# Designing a nanobody against a Variovorax LysR family regulator

The target is a DNA-binding transcriptional LysR family regulator from Variovorax.

Target sequence: MPNKILSIHAADEMIDLNDLRIFAYVASFASFSMAADALKIHKSSVSRSIARLESMLETPLIQRTTRKVELTGRGIALRERCLEIVSHVNETIKYVAATNKGRSGSRKSDNARKDSLVPAAEPMLG

Starting nanobody (both chains are numbered sequentially): QVQLQESGGGLVQAGGSLRLSCAASGSTDGIQLIGWYRQAPGKLRELVAAIFSFGITYYADSVKGRFTISRDNAKNTVYLQMNSLKAEDTAVYYCNAPVLRGRRIEQYWGQGTQVTVSS

Predicted complex (target, then binder):
Amino acid sequence: MPNKILSIHAADEMIDLNDLRIFAYVASFASFSMAADALKIHKSSVSRSIARLESMLETPLIQRTTRKVELTGRGIALRERCLEIVSHVNETIKYVAATNKGRSGSRKSDNARKDSLVPAAEPMLG
Amino acid sequence: QVQLQESGGGLVQAGGSLRLSCAASGSTDGIQLIGWYRQAPGKLRELVAAIFSFGITYYADSVKGRFTISRDNAKNTVYLQMNSLKAEDTAVYYCNAPVLRGRRIEQYWGQGTQVTVSS
Repeated sequence: MPNKILSIHAADEMIDLNDLRIFAYVASFASFSMAADALKIHKSSVSRSIARLESMLETPLIQRTTRKVELTGRGIALRERCLEIVSHVNETIKYVAATNKGRSGSRKSDNARKDSLVPAAEPMLG
Repeated sequence: QVQLQESGGGLVQAGGSLRLSCAASGSTDGIQLIGWYRQAPGKLRELVAAIFSFGITYYADSVKGRFTISRDNAKNTVYLQMNSLKAEDTAVYYCNAPVLRGRRIEQYWGQGTQVTVSS
């Protein structure tokens, strides 16, 4: 059954990365309403994001025949990948924030830097 | 199978603090998200705070700045530190872990712990 092909070469048609994040939350909470609460968006926006993602991928990801949120086989596979993506984005943001620790402002037009430690530059003796 | 056990509830004066604990045991490897929920009499159960295994947290607006969720991976325990408690925080607090088992997401709930804030 590998006849589904993502059209990723059409970057202008682009998959919305927020749809992947929203799917990760729905698939983690197993609830549209709880995911909506955690994302601080309307449940209707969550539903639209999932529908858009399923349309772009040309496959259902969530079974809607019951009150419960159940994942399709493709939904299970995507959940794992989306959780990794969300985790890496979070780590990337934290990494950048950590390297900015001790720096003042983003440009020289801001205040001077103060108690930052430059790792190897200060103790260099030769 | 996952078992969740809450502790730390009780009676406290307004302005006081409590720390709730949620200890997870059993097959905990699949837990990627733990949430604290609360339900007051006559109200729907609401999500209060949640923490992903990779560190992202969520807080309901009504508790932001007063409550802090944290985890101790070595003890498989999630904590909810509740400060500056108000009468409106009175509820049964539940710990929850959704876990993917096969094609289904199984919901594991603790028994709940009562928090009562007196004015």

Every structure here is predicted, and every verdict on binding is computed from those structures rather than measured.

## CDR2 and CDR3

How does predicted binding shift, if at all, with Y59->F and R103->P in the nanobody? It stays about level. In CDR2, F59 loses the backbone hydrogen bond that Y59 makes to target K40. In CDR3, P103 forms a backbone hydrogen bond with target L71, which R103 only grazes. Loss and gain may cancel, and the starting design remains the current lead.

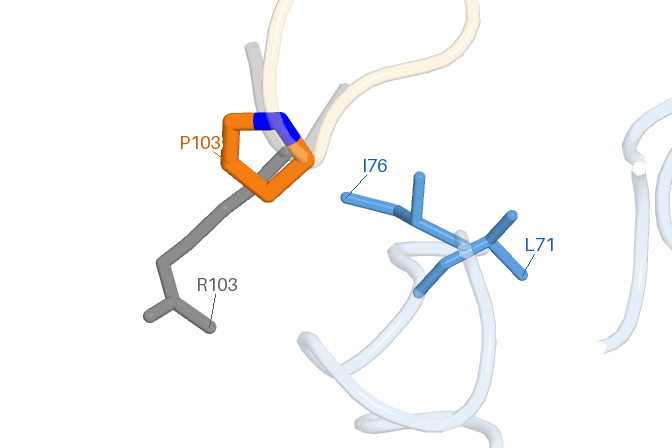
R103->P near target L71 and I76, with the old binder laid onto the new pose; old side chains are gray, new ones orange and target residues blue. Throughout, dashed lines are the polar contacts of just the one model drawn; the description keeps to bonds found in a majority of the models.

Is it true that I56->D and P98->M would leave predicted binding unaffected? No, it rises. In CDR2, I56 merely rests against target N90, whereas D56 forms a salt bridge with target R21 and hydrogen bonds to Y25 and N90. A carboxylate seems well suited to this polar patch. In CDR3, position 98 trades contact with target S28 for M34. The pose also shifts, so neither change can take sole credit. Both enter the current lead.

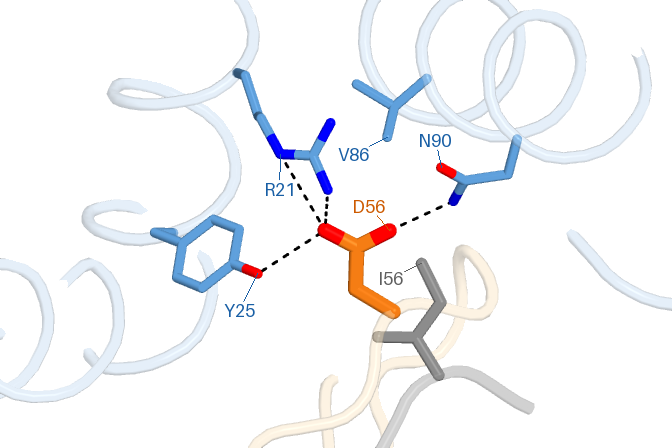
I56->D with target R21, Y25, V86 and N90.

Do F54->L and G55->Y in CDR2 increase, decrease or preserve predicted binding? They decrease it sharply, and no reliable complex emerges. The lead's F54 nestles among target A24, Y25, L83 and V86, while G55 just brushes N90. Leucine may fill that hydrophobic patch poorly, or tyrosine may crowd the loop.

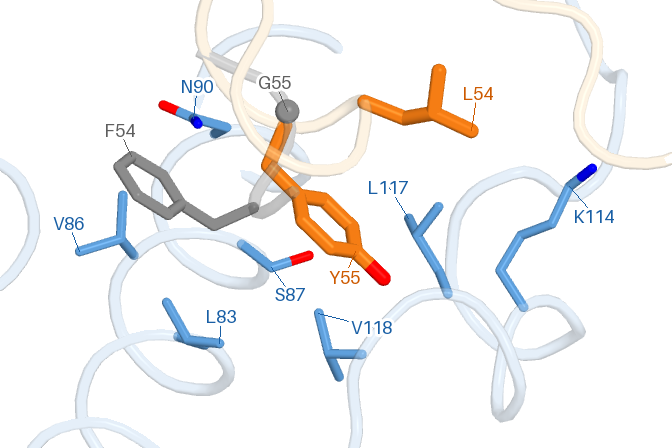
F54->L and G55->Y laid onto the earlier pose, near target L83, V86, S87 and N90.

What happens to modelled binding with F54->D and G102->P? It falls steeply, leaving the pose uncertain. Aspartate would put a charge in the greasy site that holds F54, a likely penalty. G102 in CDR3 hardly meets target I76, but proline could also distort that loop.

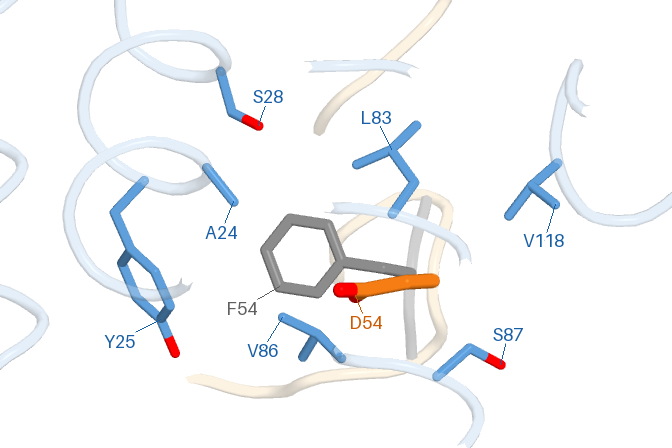
F54->D laid onto the earlier pose, near target A24, Y25, L83 and V86.

Would F52->I and R103->E leave predicted binding as it is? No, it drops a long way. F52 in CDR2 spans target Y25, S28 and F29, whereas the smaller I52 reaches only Y25. E103 keeps contact with target I76 but loses the backbone hydrogen bond to L71 that R103 makes in the current lead. It also brings a negative charge near target E70. Either change could be responsible.

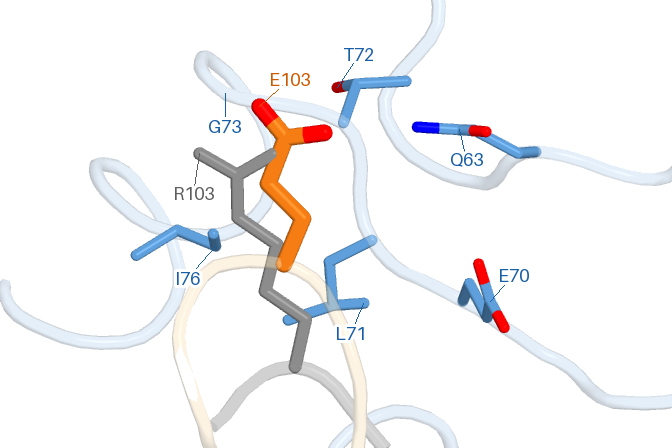
R103->E with target E70, L71, T72 and I76.

Is predicted binding higher, lower or unchanged with F54->V alone? It is far lower, with no dependable pose. This design isolates position 54. Valine is hydrophobic but probably too short to cover target A24, Y25, L83 and V86 as the ring does.

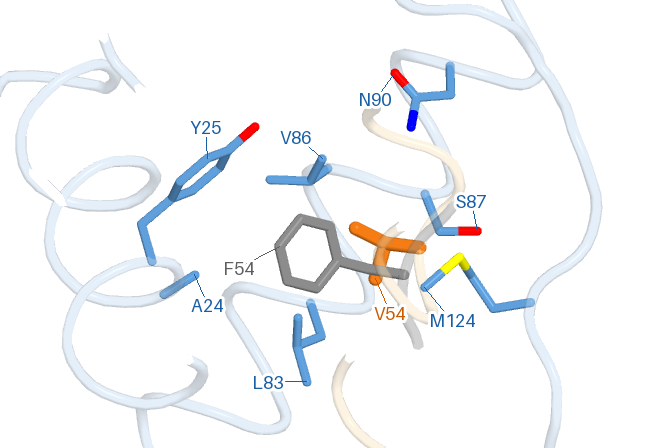
F54->V with target A24, Y25, L83 and V86.

Which way, if any, does computed binding move with F54->M and Y58->R? It moves far down, and the binder cannot be placed with confidence. Methionine is long and nonpolar but lacks the flat face of F54. Replacing Y58 in CDR2 also removes a ring lying against target A38, so the blame may be shared.

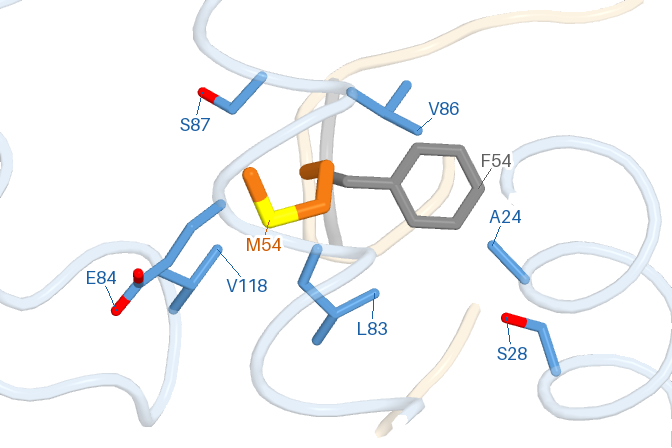
F54->M laid onto the earlier pose, near target A24, L83, V86 and S87.

## The loops around target S28

Is it true that Q32->A in CDR1 makes no difference to predicted binding? No, it improves. Q32 touches target S28 and hydrogen bonds to R79, while A32 keeps only the S28 contact. However, the backbone of binder G102 now bonds to R79, and binder M98 meets target F29. The smaller side chain may let CDR3 settle more favorably. A32 joins the current lead.

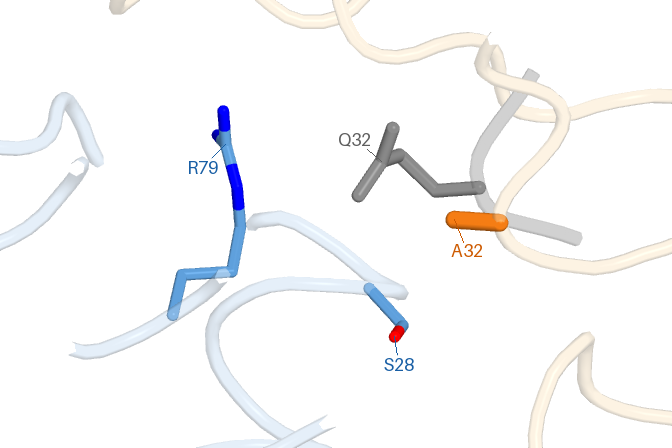
Q32->A with target S28 and R79.

Do M98->Y and I105->E in CDR3 raise, lower or maintain modelled binding? They lower it greatly. Y98 still lies against target F29, as M98 does. E105 gains a salt bridge with target K68 but gives up the contacts of I105 with S28 and A30, and the pose shifts. The new charge pair apparently cannot compensate for the altered fit.

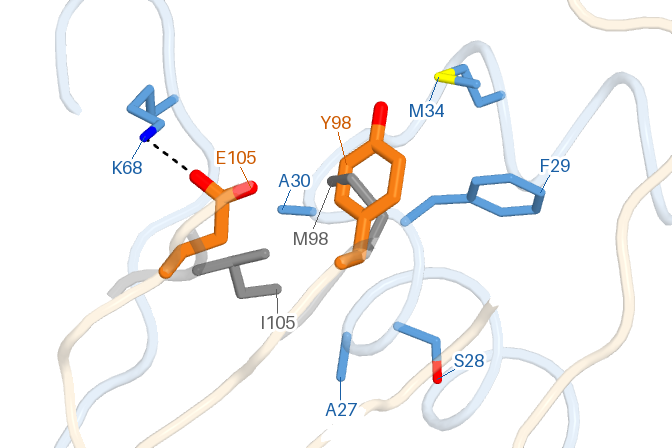
M98->Y and I105->E with target S28, F29, A30 and K68.

How does predicted binding respond to F54->Y and I105->V? It holds about steady. Y54 keeps the contacts F54 now makes with target Y25, L83, V86 and S87, along with the backbone hydrogen bond to N90. It loses A24 but adds a hydrogen bond to S28. V105 retains only target A30. Keeping a six-membered aromatic ring at 54 seems to preserve the fit, but neither change is carried forward.

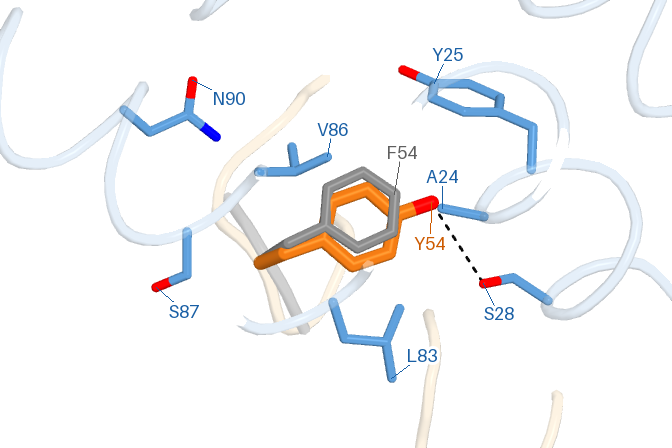
F54->Y with target A24, Y25, S28, L83, V86, S87 and N90.

## CDR2 and its neighbors

Would predicted binding be unaffected by F52->W and Y58->D? No, it plunges, and no trustworthy pose is found. Tryptophan may be too bulky for the space F52 occupies beside target Y25, S28 and F29. D58 would replace the ring on target A38 with a negative charge near D37.

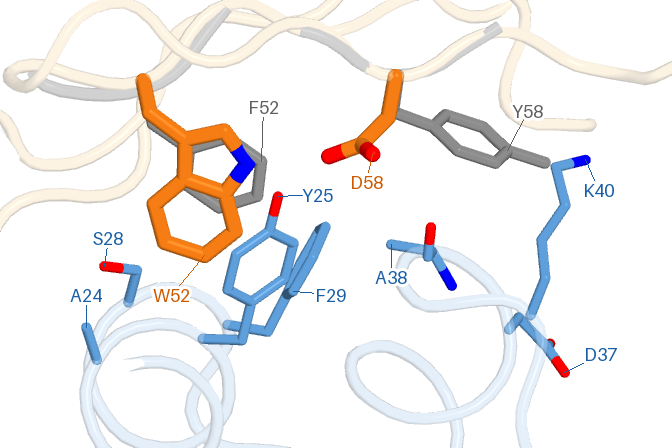
F52->W and Y58->D laid onto the earlier pose, near target Y25, S28, F29, D37 and A38.

Is computed binding increased, decreased or unchanged by D56->V and R103->L? It is greatly decreased, with no credible placement. Nonpolar side chains cannot reproduce the bonds from D56 to target R21, Y25 and N90, or the salt bridge R103 makes to target E70 in the current lead. Both losses plausibly matter.

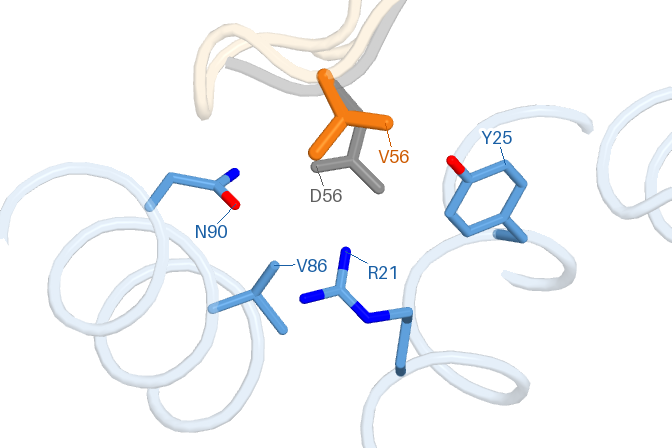
D56->V laid onto the earlier pose, near target R21, Y25, V86 and N90.

What shift, if any, is predicted for S53->Y and Y59->D in CDR2? Binding shifts downward. S53 only skims target L83, whereas Y53 presses against L83 and E84 and hydrogen bonds to E84. Position 59 has little contact with target K40 before or after. These contacts do not explain the decline.

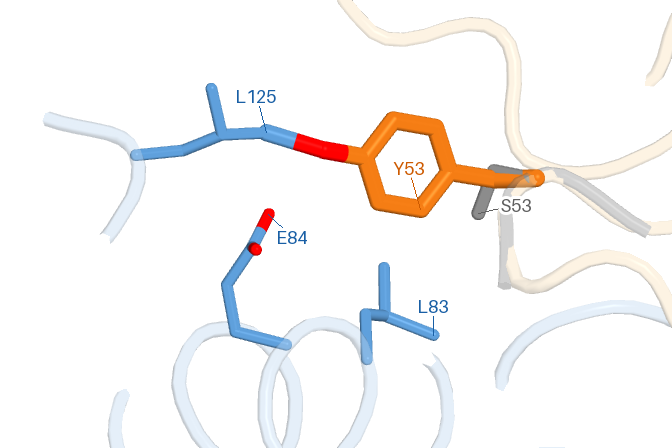
S53->Y with target L83, E84 and L125.

Is it true that F54->H and G55->Y would leave modelled binding intact? No, it falls heavily, and the pose is unreliable. Histidine's smaller, more polar ring may be a poor match for target L83 and V86. Y55 again replaces the glycine beside target N90, so the two effects cannot be separated.

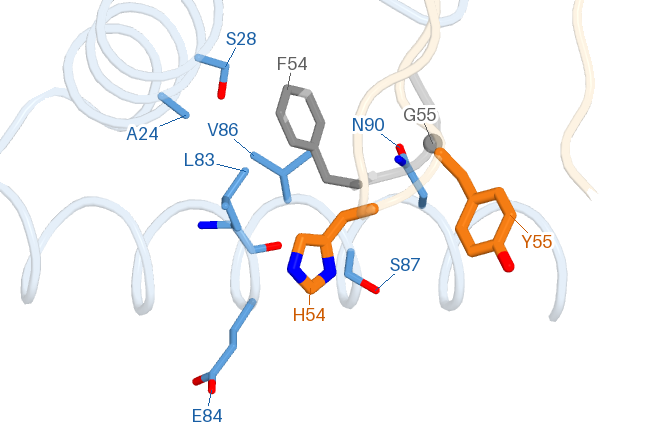
F54->H and G55->Y near target A24, L83, V86, S87 and N90.

## CDR3 along the target's helices

Do L100->Y and I105->N strengthen, weaken or preserve predicted binding? They strengthen it. L100 touches only target R79, while Y100 also reaches L83 and hydrogen bonds to S28. N105 keeps the contact of I105 with target A30, and its amide bonds to the backbone of A27 and S28. These gains appear to outweigh a shifted pose that costs binder G102 its bond to target R79 and puts binder R104 near the like-charged target K68. Both changes are kept.

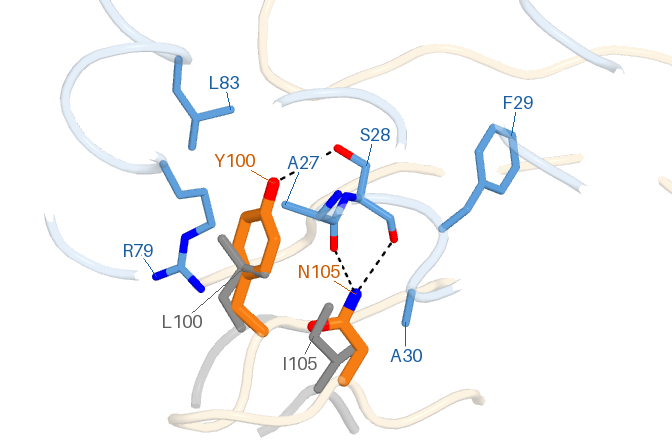
L100->Y and I105->N with target A27, S28, A30, R79 and L83.

## What this target wants

The best design carries Q32->A, I56->D, P98->M, L100->Y and I105->N. It has a confidently modelled interface and is predicted to bind far better than the start.

Final sequence: QVQLQESGGGLVQAGGSLRLSCAASGSTDGIALIGWYRQAPGKLRELVAAIFSFGDTYYADSVKGRFTISRDNAKNTVYLQMNSLKAEDTAVYYCNAMVYRGRRNEQYWGQGTQVTVSS

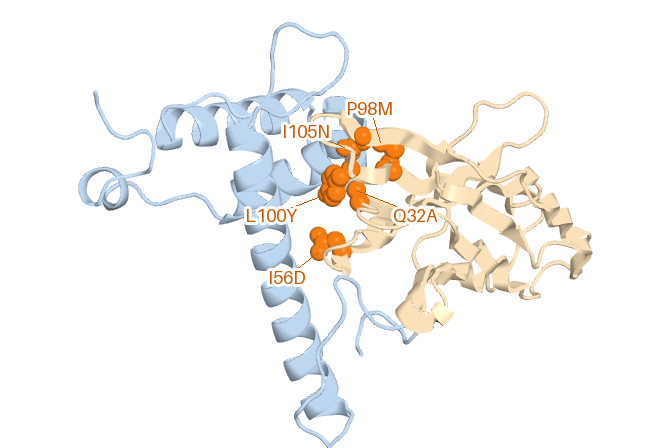
The final complex, with the target pale blue, the binder pale orange and the changed side chains as orange spheres.

The predictions favor an aromatic core in CDR2: phenylalanine or tyrosine at 54 against target Y25, L83 and V86, and phenylalanine at 52 across target Y25, S28 and F29. Beside it, they favor aspartate at 56, facing target R21, Y25 and N90. A small residue at 32 helps, and binder L33, L47 and M98 give target F29 nonpolar partners. In CDR3, the favored pairing is tyrosine at 100 with asparagine at 105, both hydrogen bonding around target S28, while R103 and R104 engage target L71 and E70.

The clearest thing to avoid is losing the ring at 54. Resizing F52, replacing G55 or Y58, making 56 nonpolar and making 103 or 105 acidic also accompany large predicted losses, though only in paired changes. Extra contacts alone do not ensure better predicted binding.